Mutations in an antibody Fv directed at a DUF433 protein

The target is a DUF433 domain-containing protein from unclassified Halobacteriales: MARSETDGRPIVRTEGTLGGDPRIEGTRIGVHHVVYPILEGEYSIEHMVTVTYPDLSERDVLSALAYYIEHREEVDRVRRENDRVPENAITGPEDLPPELRSE

The starting binder is an antibody Fv: VH: EVQLQQSGAELVKPGASVKLSCTASGFSESDSGFHWVKQRPEQGLEWIGRINTETGNTKYDPKFQGKATITADTSSNTAYLQLSSLTSEDTAVYYCARGPDLEYWGQGTTLTVSS VL: DIVLTQSQKFMSTSVGDRVSVTCKASQNVLFPFAWYQQKPGQSPKALIYSATYRESGVPDRFTGSGSGTDFTLTISNVQSEDLAEYFCQQELGGLSTFGGGTKLEIK

The predicted pose of the binder on its target:
């Protein structure tokens, strides 16, 4: 399938940018930053490109949505990994099982 | 490889104007514009505004409308911050920054407004 | 105008501790959100962009979290060199504002 010049920018992965997560080429904006606000009903495509990310086009947003449709598991994993609490979070006297704490 | 070099310290009188400069090296012409940030002694950071070097378009925090004018010379990769009608409230360090998310910062230029 | 509030201006901690710097936005800013470190006598240094991603060269002990209105910079295993002021920043709509800053002292 030939890509048109009127298409949105391609989705790329680059080590060292967004931790290698899929993003819109030429930006530090990930697919997960765009698709979930729209899919969860909080924002329109127009709002994303006029308010949230004014440097994106509507075609860029459509490219991210198309990528999500074809790569759901990958993008959902990226979202989950970005929502979780920092790893190795020791919140008190060592990260011990509850029965070993001095309380 | 990326550098932002700012002009030297300035000592000026109230009511004057001053023009600060920031020269970029190691950046692509299509990467980003320039931002200017003010920091008064023992105070936080205040974003002044930005210029998109590809279009020449500027945006300013409303507090700096009429005080600050941001321009750029793309042939020299240099941005300028002009401050008018200087008062003691303009005494501060002024930083330029560049990159998608203010990734790179200059060394700062100290401006002192004193009689 | 979007206001960023860092409710604690000063925080004190010890080497090896875990500390969290918080920032609350007056309205939903989604992901265009960043954290900066400024050590005494130095220019600000970018730490976190897009709320959760570390800039190149930033140690793993610095973690950004949050979205929308409530954002946190967590420093685990605090080191003496983490003595600095920490600023949050939002960039929604191409207009930027900074939080008032949080000075971290290391005992």
């Amino acid at each position: 399938m030939a890509r048109s010049e009127t298409d949105g920018r391609p989705i790329v992965r680059t080590e060292g940018t967004l931790g290698g997560d899929p993003r819109i080429e030429g930006t530090r904006i990930g697919v997960h930053h765009v698709v979930y606000p729209i899919l969860e009903g909080e924002y329109s495509i127009e709002h994303m490109v006029t308010v949230t990310y004014p440097d994106l086009s509507e075609r860029d947003v459509l490219s991210a949505l198309a990528y999500y449709i074809e790569h759901r598991e990958e993008v959902d994993r990226v979202r989950r990994e970005n929502d979780r609490v920092p790893e190795n979070a020791i919140t008190g006297p060592e990260d011990l099982p509850p029965e070993l704490r001095s309380e | 490889e990326v550098q932002l070099q700012q002009s030297g310290a300035e000592l000026v009188k109230p009511g004057a104007s001053v023009k600060l400069s920031c020269t970029a090296s190691g950046f692509s012409e299509s990467d980003s514009g320039f931002h200017w940030v003010k920091q008064r002694p023992e105070q936080g950071l205040e974003w002044i505004g930005r210029i998109n070097t590809e279009t020449g378009n500027t945006k300013y925090d409303p507090k700096f409308q009429g005080k600050a004018t941001i321009t750029a010379d793309t042939s020299s990769n240099t941005a300028y911050l002009q401050l008018s009608s200087l008062t003691s409230e303009d005494t501060a360090v002024y930083y330029c920054a560049r990159g998608p998310d203010l990734e790179y910062w200059g060394q700062g230029t100290t401006l002192t407004v004193s009689s | 105008d979007i206001v960023l509030t860092q409710s604690q201006k000063f925080m004190s901690t010890s080497v090896g501790d875990r500390v969290s710097v918080t920032c609350k936005a007056s309205q939903n800013v989604l992901f265009p959100f960043a954290w900066y470190q400024q050590k005494p006598g130095q220019s600000p240094k970018a730490l976190i962009y897009s709320a959760t991603y570390r800039e190149s060269g930033v140690p793993d002990r610095f973690t950004g979290s949050g979205s929308g209105t409530d954002f946190t910079l967590t420093i685990s295993n605090v080191q003496s060199e983490d003595l600095a002021e920490y600023f949050c920043q939002q960039e929604l709509g191409g207009l930027s504002t900074f939080g008032g800053g949080t000075k971290l002292e290391i005992k």

Numbering is sequential along each chain and follows no antibody scheme. The target site combines helical residues, including His32, His33, Pro37, Thr50 to Thr52 and Asn82, with loop residues such as Leu18, Asp21, Arg28, Tyr43 and Asp55. Initially, the light-chain loops cover the helical part, while acidic residues from both chains meet target Arg28. Each step mutates the incumbent, the best design so far. All structures and binding effects are computed, and none of these binders has been made or assayed.

Step 1. Heavy-chain S30T with light-chain G93S is predicted to boost binding. Heavy-chain Thr30 grazes target Gly26, whereas the serine had no lasting contact, and light-chain Ser93 retains the glycine's backbone hydrogen bond to target Val51. These small differences do not clearly explain the gain. Both mutations are carried forward.

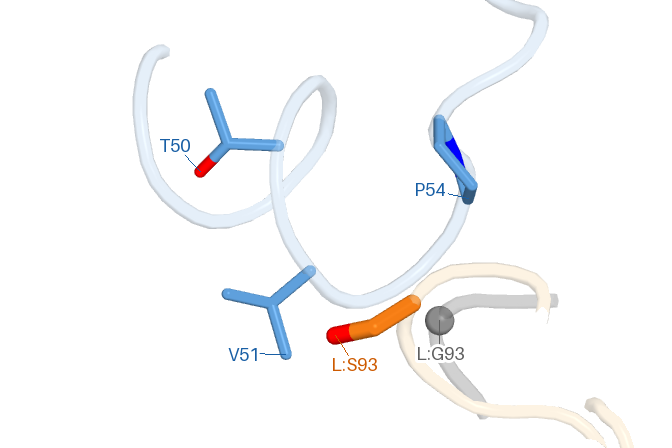
Light-chain G93S beside target Thr50, Val51 and Pro54, with the old residue gray, the new one orange and the target's residues blue. The close-ups each come from a single predicted structure, whose polar contacts are dashed; some don't hold up in repeat predictions, and the text doesn't count them.

Step 2. With heavy-chain E54D and light-chain Y53F, predicted affinity is much lower, and the binder cannot be placed reliably. In the incumbent, light-chain Tyr53 lies against target Leu18, His32, His33 and Asn82 and hydrogen-bonds to Asp21, His32 and Asn82. Since heavy-chain Glu54 has no stable contact to lose, removal of the tyrosine hydroxyl is the likelier cause.

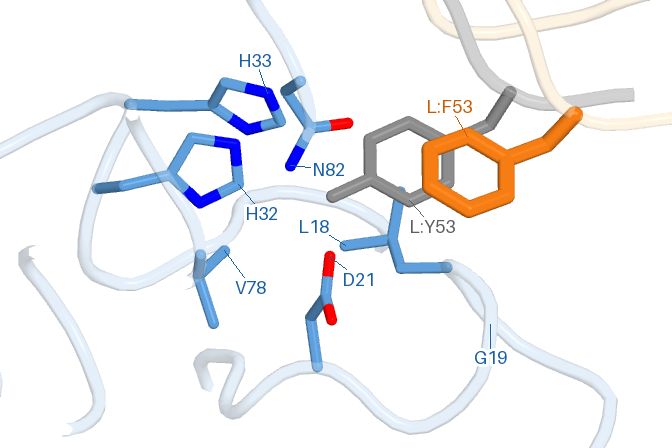
Light-chain Y53F among target Leu18, Asp21, His32, His33 and Asn82.

Step 3. Light-chain L30V and G94N are predicted to diminish binding sharply. Leu30 spans target Tyr43 and Thr52, but the shorter valine reaches only Tyr43. Light-chain Asn94 rests against target Pro54, which the glycine only brushed, and light-chain Ser93 gains a hydrogen bond to the target Val51 backbone. Lost reach, or lost glycine flexibility, may outweigh these additions.

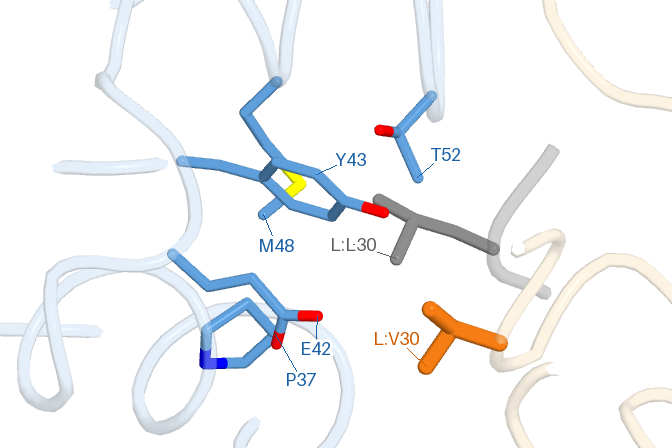
Light-chain L30V near target Pro37, Tyr43 and Thr52.

Step 4. Heavy-chain T30I and light-chain L92D leave predicted affinity essentially unchanged, so the incumbent stands. The isoleucine grazes target Gly26 as threonine did. The aspartate gives up leucine's packing against target Val51 and Thr52, merely skimming Val51, and light-chain Asn28 loses its hydrogen bond to target Tyr43. Those contacts appear dispensable, unless the mutations offset each other.

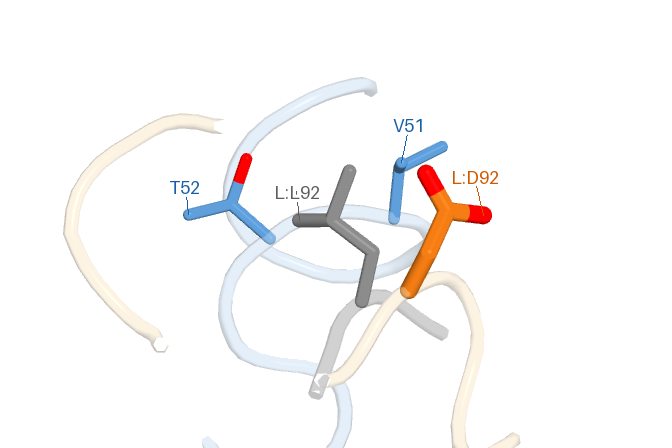
Light-chain L92D beside target Val51 and Thr52.

Step 5. Light-chain E55Q and L92F give a far lower predicted affinity. The salt bridge from Glu55 to target Arg28 becomes a hydrogen bond, and the phenylalanine contacts target Thr52 but not Val51. Light-chain Ser93 loses its backbone bond, light-chain Pro32 leaves target Thr52, and heavy-chain Asp101 stops packing against target Arg28. Either the missing charge or the added bulk could be responsible.

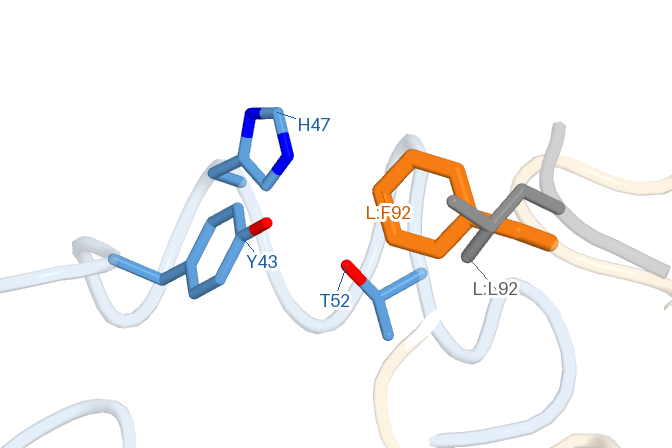
Light-chain L92F near target Tyr43, His47 and Thr52, with the old binder laid onto the new pose.

Step 6. Pairing light-chain N28R with E55N is predicted to diminish binding greatly. The new arginine exchanges a hydrogen bond to target Tyr43 for a salt bridge to target Glu42, while the neutral asparagine only hydrogen-bonds to target Arg28. Packing is lost between heavy-chain Asp101 and target Arg28, and between light-chain Leu30 and target Thr52. Together with step 5, this suggests that the charge at light-chain position 55 matters.

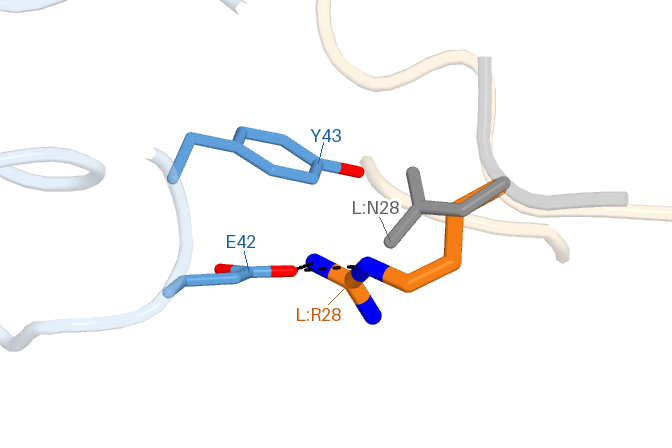
Light-chain N28R beside target Glu42 and Tyr43.

Step 7. For heavy-chain D101Y and E103L, predicted affinity is far lower. Both original CDR-H3 residues form salt bridges with target Arg28; the tyrosine simply lies against it, and the leucine hardly reaches it. New light-chain contacts, including those to target Pro86 and Glu87, do not compensate, probably because the arginine's positive charge is left less well balanced.

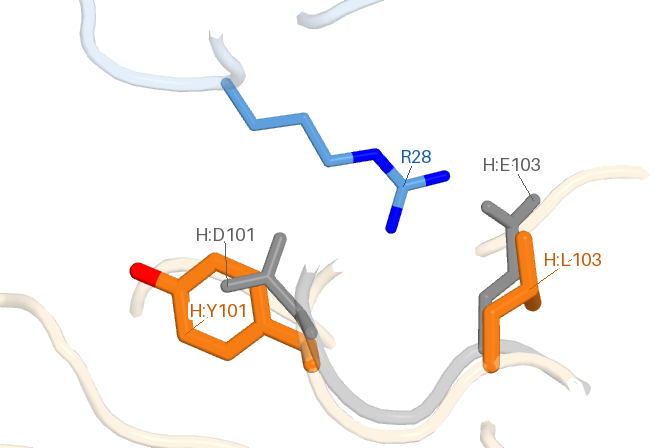
Heavy-chain D101Y and E103L around target Arg28.

Step 8. Heavy-chain R50Y with light-chain Y49E is predicted to diminish binding severely, and no dependable complex emerges. In the incumbent, heavy-chain Arg50 forms a salt bridge with target Asp55. Light-chain Tyr49, a framework residue, contacts target Leu18 and Arg28 and hydrogen-bonds to the Leu18 backbone. A charge pair and an aromatic surface are removed together, so their contributions cannot be separated.

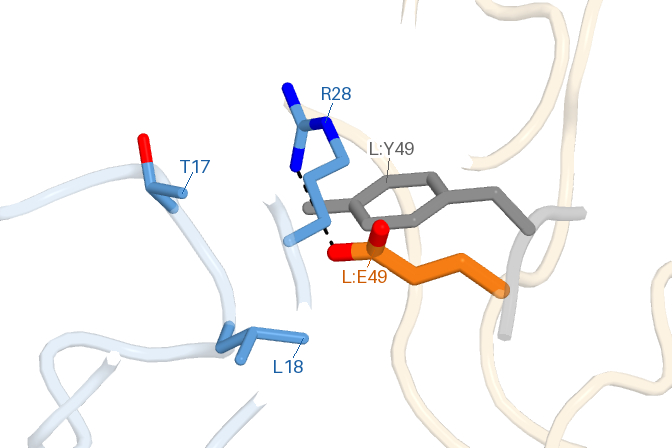
Light-chain Y49E near target Thr17, Leu18 and Arg28.

Step 9. After heavy-chain E54Y and E103D, predicted affinity is lower. Neither residue at position 54 engages the target consistently. Heavy-chain Asp103 preserves the salt bridge to target Arg28, but heavy-chain Asp101 no longer packs against that arginine. The shorter acid may disturb the local geometry, which would make length important alongside charge.

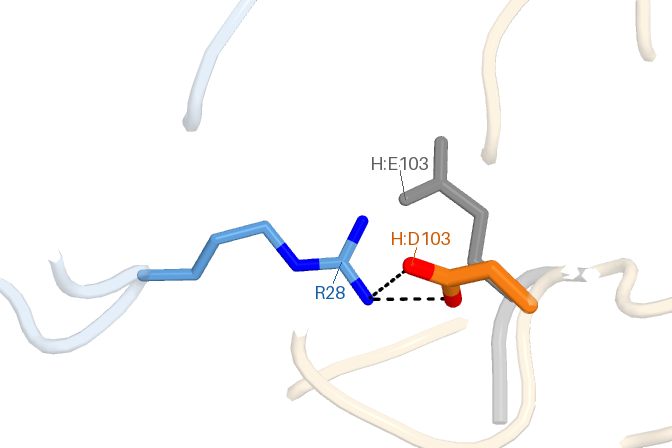
Heavy-chain E103D beside target Arg28.

Step 10. Light-chain F31H and S93V are predicted to diminish binding. Histidine sits against target His33 as phenylalanine did, and valine keeps the backbone bond to target Val51 while adding packing there. The contacts do not explain the decline, although the smaller, more polar histidine ring may be a poorer partner for this surface.

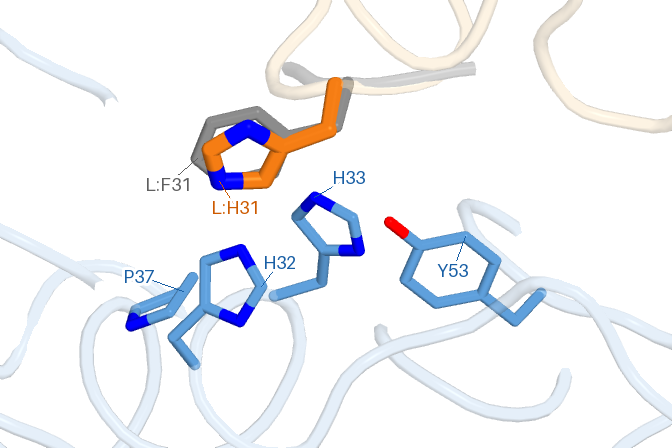
Light-chain F31H near target His32, His33, Pro37 and Tyr53.

Step 11. Heavy-chain D101P and light-chain Y53S yield a much lower predicted affinity, with no trustworthy binding arrangement. Proline removes a salt bridge to target Arg28 and constrains the loop backbone. Serine retains a hydroxyl but presumably cannot match tyrosine's reach toward target Asp21, His32 and Asn82. Either loss might suffice.

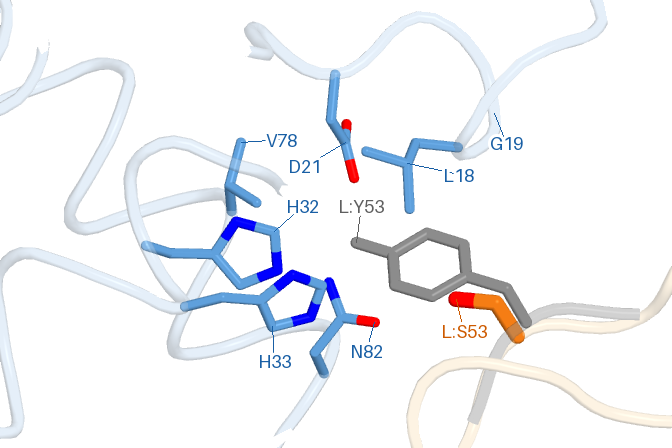
Light-chain Y53S, laid onto the earlier design's pose, among target Leu18, Asp21, His32, His33 and Asn82.

Step 12. Together, light-chain E55G and S93N are predicted to diminish binding markedly, leaving the binder's placement uncertain. Glycine cannot replace the salt bridge to target Arg28, whereas asparagine could in principle keep the backbone bond to target Val51. Suspicion again falls on the lost acid, though it is not tested alone.

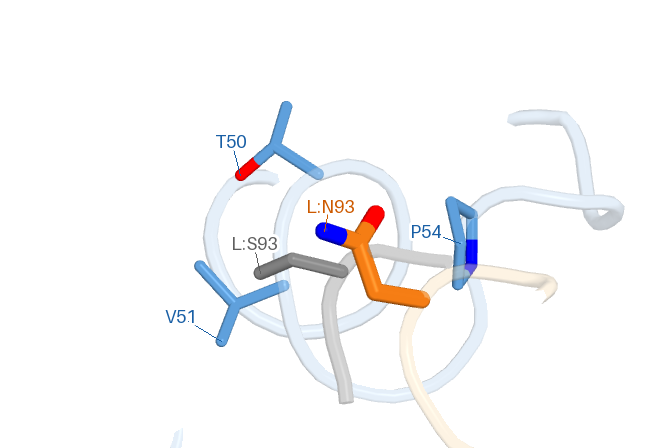
Light-chain S93N beside target Thr50, Val51 and Pro54.

Step 13. With light-chain L30W and Y53F, predicted affinity is far lower. The binder shifts, and tryptophan meets target Tyr36, Pro37, Glu40 and Gly41 in place of leucine's partners, Tyr43 and Thr52. Phenylalanine still touches target Leu18 and His33 but makes none of the tyrosine's hydrogen bonds. This supports a role for the hydroxyl, although the bulky tryptophan may itself displace the binder.

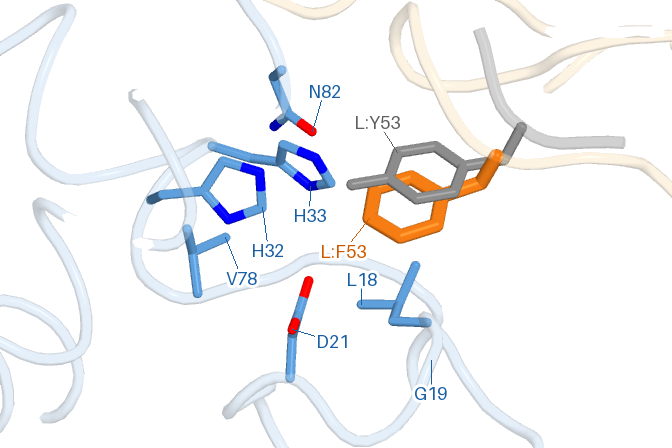
Light-chain Y53F with target Leu18, Asp21, His32, His33 and Asn82.

Step 14. Light-chain F31Y and S96A are predicted to boost binding, and both enter the incumbent. Light-chain Tyr31 maintains the ring contact with target His33 and extends to Pro37. Neither serine nor alanine at light-chain position 96 has a persistent target contact, so the broader aromatic packing is the more plausible cause, though an indirect effect of alanine remains possible.

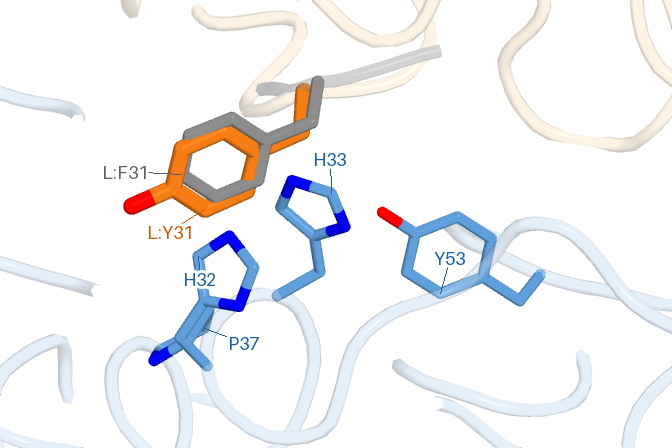
Light-chain F31Y near target His32, His33, Pro37 and Tyr53.

Step 15. When light-chain P32S and T52M are combined, predicted affinity is much lower. Proline fitted against target Thr52 and Tyr53, but serine only brushes the latter. Methionine touches target Asn82 without threonine's hydrogen bond. The binder moves, separating light-chain Tyr31 from target Pro37 and ending the packing of light-chain Tyr53 against target His32. One or both original residues may therefore help position these neighboring rings.

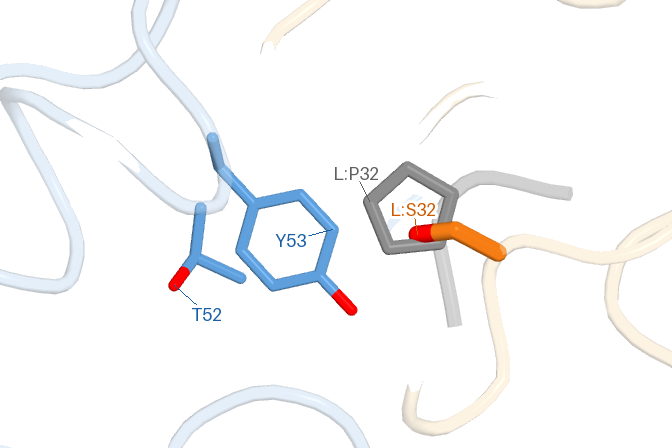
Light-chain P32S beside target Thr52 and Tyr53.

Step 16. With heavy-chain G33F and light-chain S93W, predicted affinity is higher, and both mutations are retained. Phenylalanine reaches target Asp55 from a CDR-H1 position that had no sustained contact. Tryptophan preserves the backbone bond to target Val51 and adds packing against Thr50 and Val51. Both rings plausibly help by covering more surface, but their shares are unresolved.

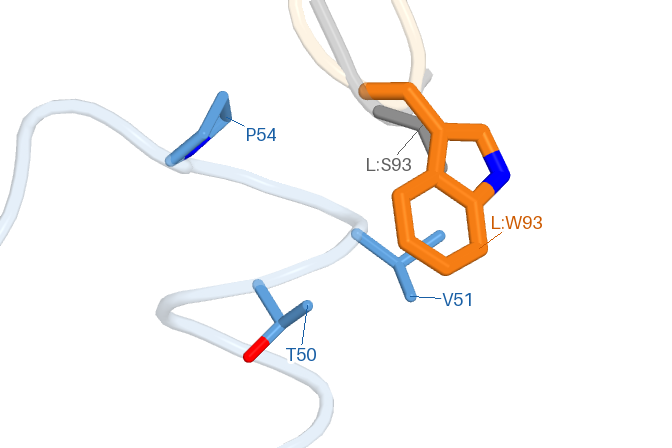
Light-chain S93W beside target Thr50, Val51 and Pro54.

The best design overall comes from step 16. Relative to the start, it carries heavy-chain S30T and G33F and light-chain F31Y, G93W and S96A. Its predicted affinity is far higher, and its interface is modelled with confidence.

The final sequence is: VH: EVQLQQSGAELVKPGASVKLSCTASGFSETDSFFHWVKQRPEQGLEWIGRINTETGNTKYDPKFQGKATITADTSSNTAYLQLSSLTSEDTAVYYCARGPDLEYWGQGTTLTVSS VL: DIVLTQSQKFMSTSVGDRVSVTCKASQNVLYPFAWYQQKPGQSPKALIYSATYRESGVPDRFTGSGSGTDFTLTISNVQSEDLAEYFCQQELWGLATFGGGTKLEIK

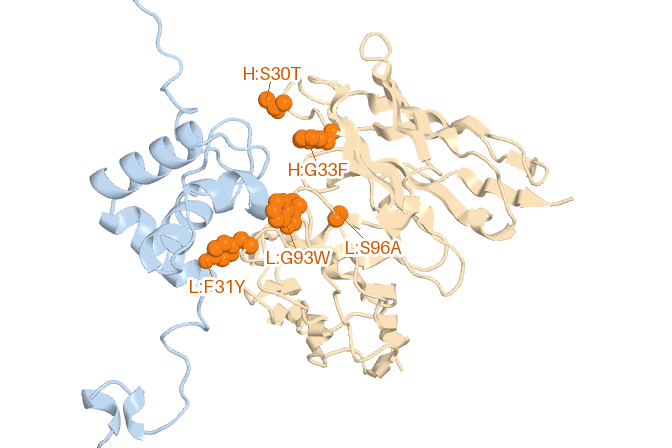
The final complex, with the target pale blue, the binder pale orange and side chains that differ from the start shown as orange spheres.

Because mutations come in pairs, preferences at individual positions remain inferences. The predictions favor an acidic cluster around target Arg28, made of heavy-chain Asp101 and Glu103 and light-chain Glu55, with light-chain Tyr49 packed alongside. They also favor tyrosine at light-chain position 53, offering both ring and hydroxyl to the patch around target Asp21, His32 and Asn82, with light-chain Thr52 hydrogen-bonding beside it.

Around this core, the preferred light-chain residues are Leu30, Tyr31 and Pro32 for close packing, and Trp93 over target Thr50 and Val51. Heavy-chain Phe33 and Arg50 give target Asp55 an aromatic neighbor and an opposite charge. Light-chain position 92 appears to tolerate aspartate as well as leucine. The predictions argue against neutralizing or shortening the acids, removing the ring or hydroxyl of light-chain Tyr53, and resizing light-chain Leu30. They favor added aromatic surface where it leaves the core salt bridges and hydrogen bonds intact.